# Nanobody replacements at the ClpS interface

The target is the ATP-dependent Clp protease adapter protein ClpS from Brevibacterium senegalense.

Target sequence: MRGVTAPVRDVPWVTVVLNDPVNLMSYVEFVFREYFGYTREKARRLMLEVHERGRSRVSTGTREQMEADVQAMHGYGLWAECRPADDRGDA

Starting nanobody, numbered sequentially along the chain: EVQLQESGGGLVQAGGSLRLSCAASGSISNALNLGWYRQAPGKQREVVAVIYRVGVLDYVDSVKGRFTISRDNAKNTVYLQMNSLKPEDTAVYYCNVRYSVRPSDIEWGKGTLVTVSS

Every structure and binding effect here comes from computational prediction of the complex, not from measurement.

## CDR3 and its neighbouring loops

What does V54L+V101N+R102K do to the starting nanobody? It ranks far worse, and no reliable complex is predicted. Originally, V54 in CDR2 meets target Y27 and Y76, while in CDR3, V101 nestles among target H74, G77, L78 and W79, and R102 lies against W79. Polar asparagine may suit the V101 site poorly, though any of the replacements could be responsible.

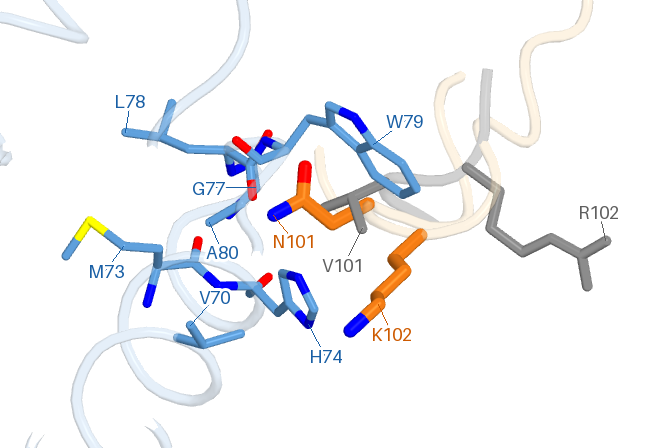
V101N+R102K laid onto the earlier pose near target H74, G77, L78 and W79, with old side chains gray, new ones orange and target residues blue. The close-ups each come from a single predicted structure, whose polar contacts are dashed; a bond that most other predictions lack is treated as absent in the text.

How does L32I+Y59E+V101P compare with the start? It ranks worse. Proline keeps valine's contacts with target H74, G77 and W79 but loses L78, perhaps because its ring fits less closely. Binder P103 gains contact with target D20, while positions 32 in CDR1 and 59 in CDR2 remain peripheral.

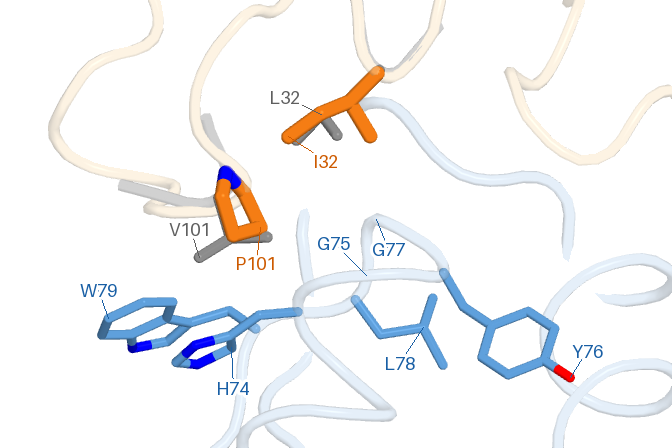
V101P+L32I beside the target stretch from H74 to W79.

Does Y52S+V101I help or hurt? It is predicted to be very damaging, leaving no dependable pose. In CDR2, Y52 rests against target Y27 and hydrogen-bonds to the L24 backbone. Serine is probably too short for either role, and isoleucine may crowd the V101 site.

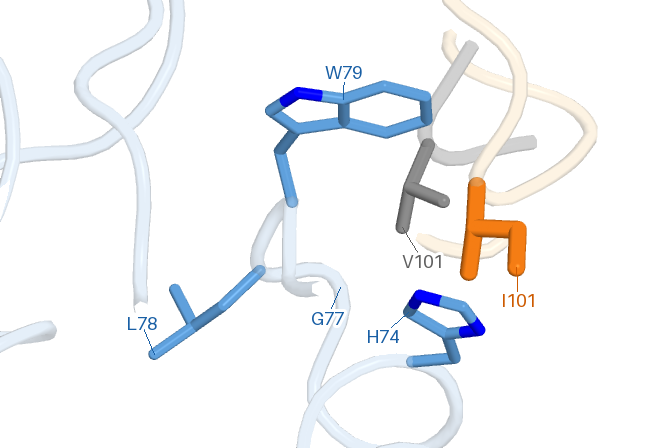
V101I laid onto the earlier pose among target H74, G77, L78 and W79.

What follows from D58S+N96R, in CDR2 and CDR3? The predicted effect is strongly negative, and the nanobody cannot be placed with confidence. Binder D58 originally contacts target L24 and hydrogen-bonds to S26, while N96 only grazes target V22. Serine may sacrifice the D58 contacts, or the long arginine may lack room.

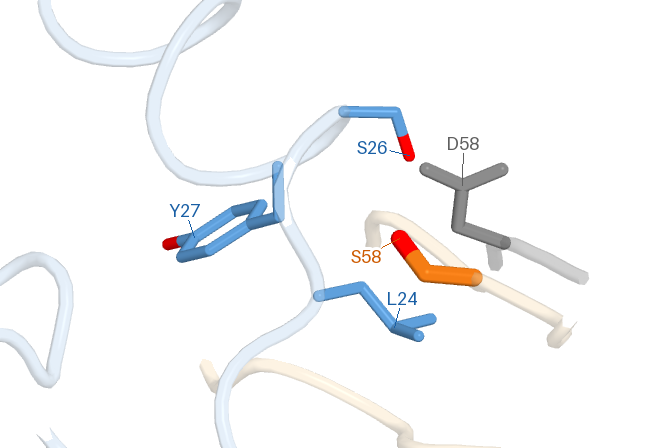
D58S near target L24, S26 and Y27.

Where does Y52R+D58G+R98Y rank? Far worse than the start, with no trustworthy binding mode. It removes CDR2 side chains that engage target L24, S26 and Y27, along with the salt bridge from R98 in CDR3 to target D20. These losses cannot be weighed separately.

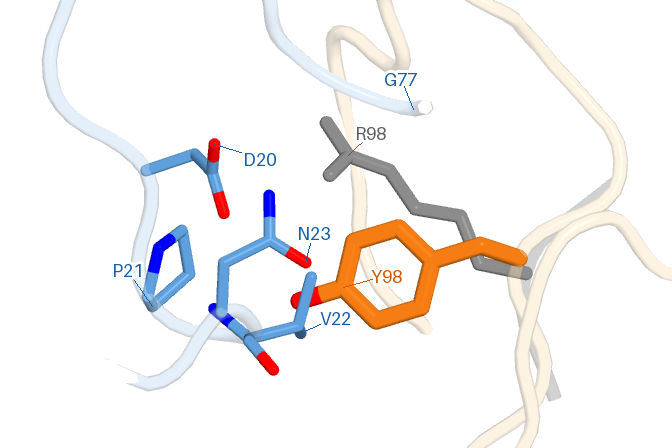
R98Y laid onto the earlier pose near target D20, V22 and G77.

What happens with P103L+I106Q, both in CDR3? The design ranks far worse, and its pose is uncertain. In the start, still the running best, P103 meets target W79 and I106 covers target P21 and V22. Glutamine's polar amide is plausibly a poor partner for that nonpolar patch.

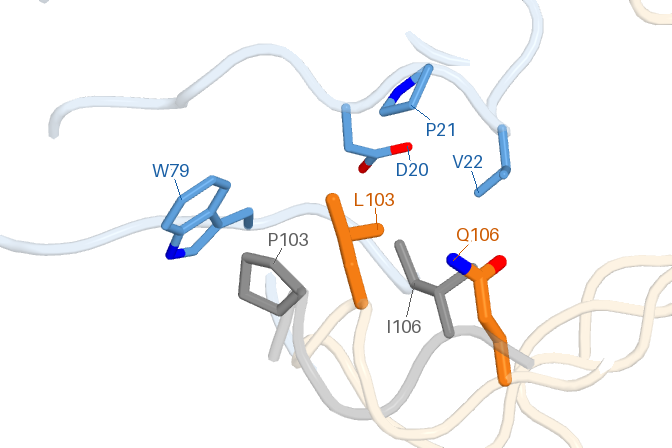
P103L+I106Q with target D20, P21, V22 and W79.

## Around target Y27, D20 and W79

How does Y52H+I106L fare? It ranks better and becomes the running best. Histidine keeps an aromatic ring against target Y27, and leucine keeps a hydrocarbon side chain on target P21 and V22. However, position 52 loses its hydrogen bond to the target L24 backbone. The bonds from binder N33 to target N23 and binder D58 to target S26 also disappear, as does the R98 salt bridge. These polar links seem dispensable here, but the contacts do not explain the gain.

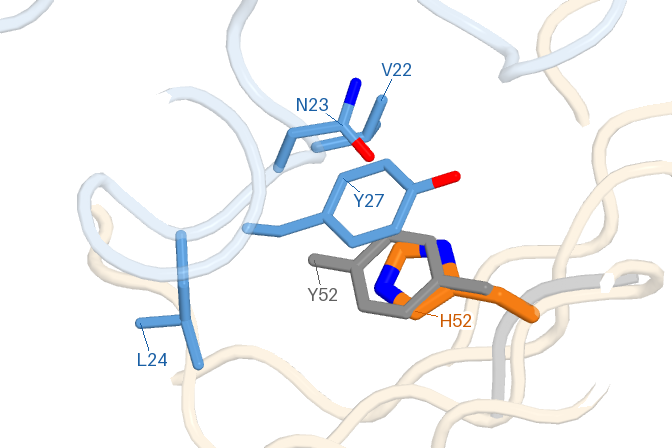
Y52H beside target N23, L24 and Y27.

What does adding L57I+P103L do? The predicted effect is positive, and both replacements carry forward. Position 57 in CDR2 has no lasting target contact in either form. Position 103 shifts from target W79 to D20, while binder R102 settles against W79. Leucine is acceptable at 103 in this setting, which casts suspicion on glutamine in the earlier P103L+I106Q design.

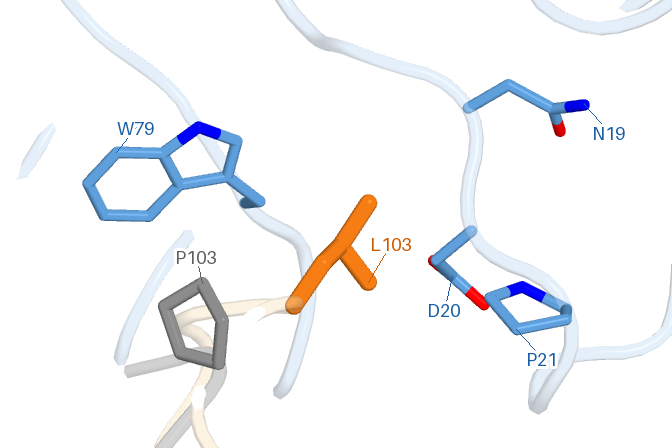
P103L near target D20, P21 and W79.

Is R53K+R98A+S100G a gain or a loss? It is predicted to be advantageous and becomes the running best. Alanine gives up R98's contact with target V22 and its hydrogen bond to the G77 backbone. K53 in CDR2 stays clear of the target, and G100 in CDR3 just brushes target W79.

Elsewhere, binder L32 now meets target G77, N33 regains its bond to target N23, and L103 moves from target D20 to W79. Binder V47 and R102 lose their packing against target V22 and W79, respectively. Smaller CDR3 side chains may let the loops settle differently, although no single replacement can be credited.

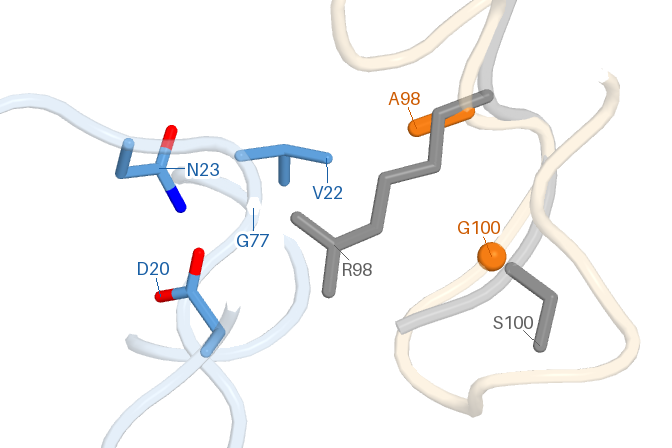
R98A+S100G with target D20, V22, N23 and G77.

## The rim and the target V22–L24 loop

What is the effect of L32T+Y59R? It ranks far worse than the running best. The shorter, more polar threonine loses leucine's contact with target G77, while arginine, like tyrosine, only skims target L24. The lost contact may matter, but so may disturbing the nanobody around position 59.

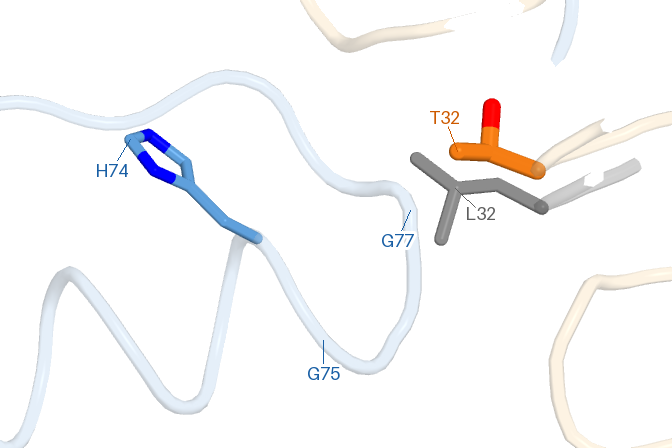
L32T near target H74, G75 and G77.

How about D58S+N96D? It is predicted to be highly damaging, with no credible pose. Binder D58 lies against target L24 in the running best, and serine may not reach as well. Aspartate at 96 keeps asparagine's size but could put an unwelcome charge near nonpolar target V22.

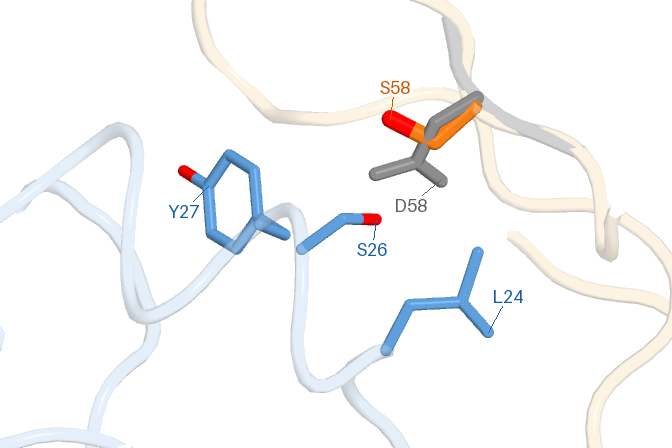
D58S laid onto the earlier pose beside target L24, S26 and Y27.

What comes of H52W+Y59I+N96F? The predicted effect is strongly negative, and the binding geometry is unresolved. Tryptophan may be too bulky where H52 meets target Y27. Binder Y59 and N96 have only glancing target contacts, but replacing them could alter the nanobody's own shape.

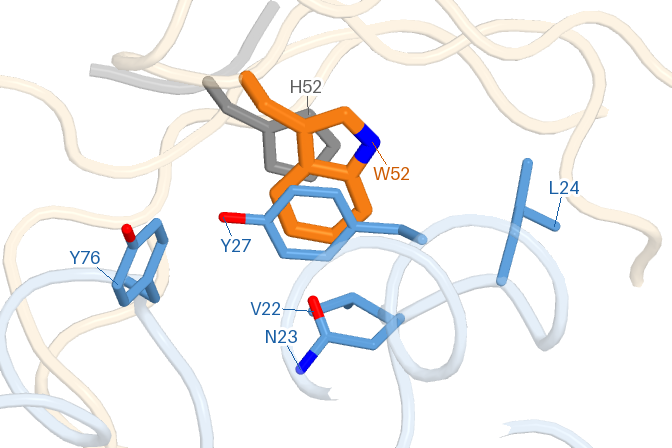
H52W laid onto the earlier pose near target L24, Y27 and Y76.

## The CDR3 tip and the CDR2 face

Where does V101Q+R102I+L103F stand? It ranks worse. Q101 adds a hydrogen bond to the target H74 backbone and still meets H74 and W79, but loses G77 and L78. F103 reaches target P21 as well as W79, and position 102 stays marginal. As with V101P, a lower rank accompanies the loss of target L78, suggesting that valine's fit outweighs the added contacts.

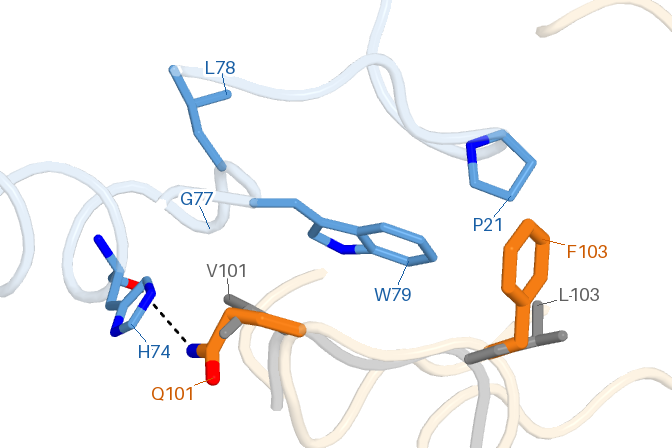
V101Q+L103F among target P21, H74, G77, L78 and W79.

What does Y59P+N96S change? The design ranks far worse. Positions 59 and 96 still only graze target L24 and V22, respectively, so the contacts offer no explanation. Proline restricts the backbone and lacks an amide hydrogen, which might distort the end of CDR2.

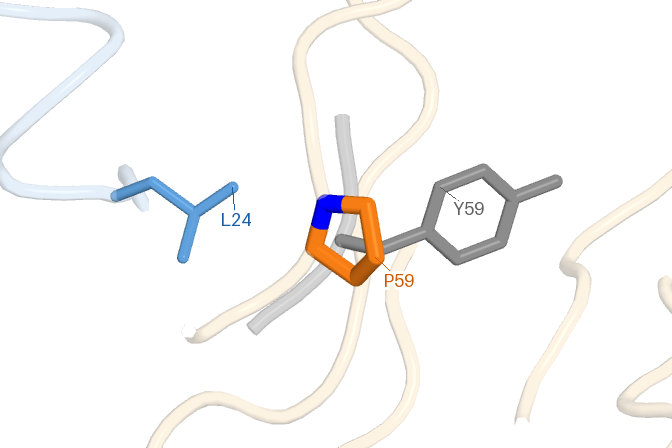
Y59P near target L24.

How does V50F+N96F perform? It is predicted to be severely damaging. F50 in CDR2 only brushes target V22 and N23. Binder F96 and N33 now press against V22, but framework residues Y37 and W108 lose their packing there, and L106 loses target P21. The new rings appear to displace established contacts.

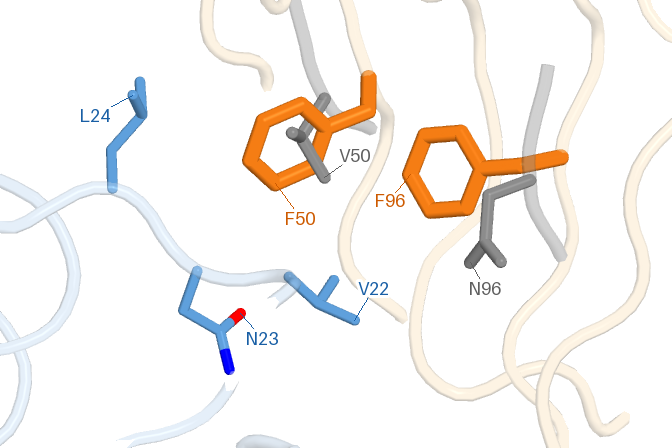
V50F+N96F beside target V22, N23 and L24.

What results from N33S+H52Y+R102D? It is predicted to be tolerated, ranking about the same, and the running best stays unchanged. In CDR1, S33 loses the hydrogen bond to target N23. Y52 keeps target Y27 and restores the bond to the L24 backbone, binder D58 again bonds to target S26, and V50 gains contact with target L24. D102 remains at the edge of target W79. These gains and losses may roughly cancel.

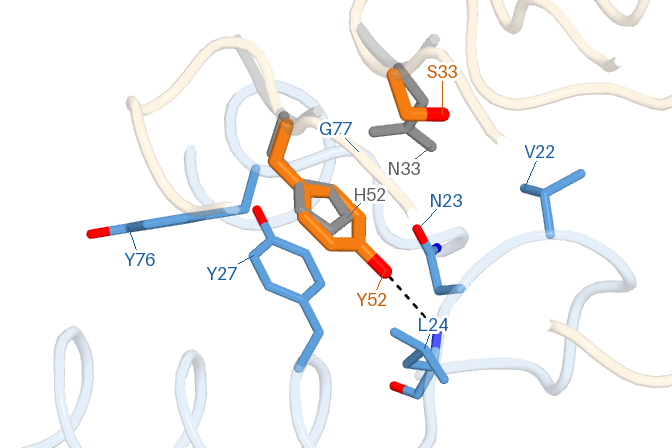
H52Y+N33S with target N23, L24 and Y27.

## The interface as a whole

The best design overall carries Y52H+R53K+L57I+R98A+S100G+P103L+I106L. It ranks far better than the start, and its interface is predicted with confidence.

Its sequence: EVQLQESGGGLVQAGGSLRLSCAASGSISNALNLGWYRQAPGKQREVVAVIHKVGVIDYVDSVKGRFTISRDNAKNTVYLQMNSLKPEDTAVYYCNVAYGVRLSDLEWGKGTLVTVSS

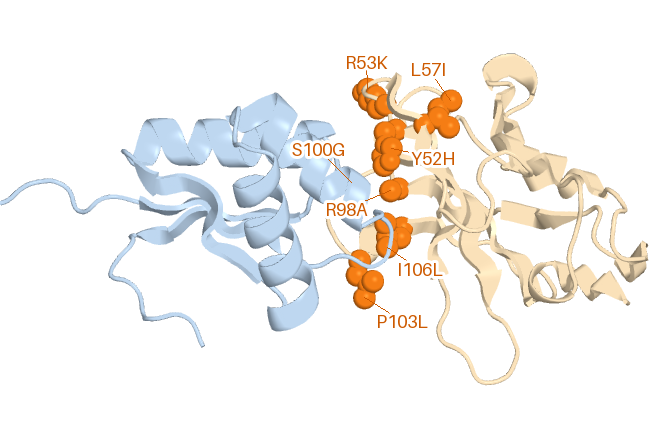
The whole final complex, with the target pale blue, the binder pale orange and side chains that differ from the start as orange spheres.

The predictions favor a closely fitted, largely nonpolar interface. Around target P21, V22 and L24, they favor aromatic Y37 and W108, aliphatic V47 and a hydrophobic residue such as leucine at 106, with Y37 also hydrogen-bonding to the V22 backbone. Target Y27, F30 and Y76 are covered by the binder's small hydrophobic V54 and V56, joined at Y27 by histidine or tyrosine at 52. Along target H74 to W79, the favored arrangement is compact valine at 101 with leucines at 32 and 103.

The salt bridge to target D20 and several hydrogen bonds appear optional. The predictions argue against polar replacements at 101 or 106 and against added bulk beside target V22. They also favor keeping binder D58, Y59 and N96: every design that changes one ranks worse, although none of those replacements is tested alone.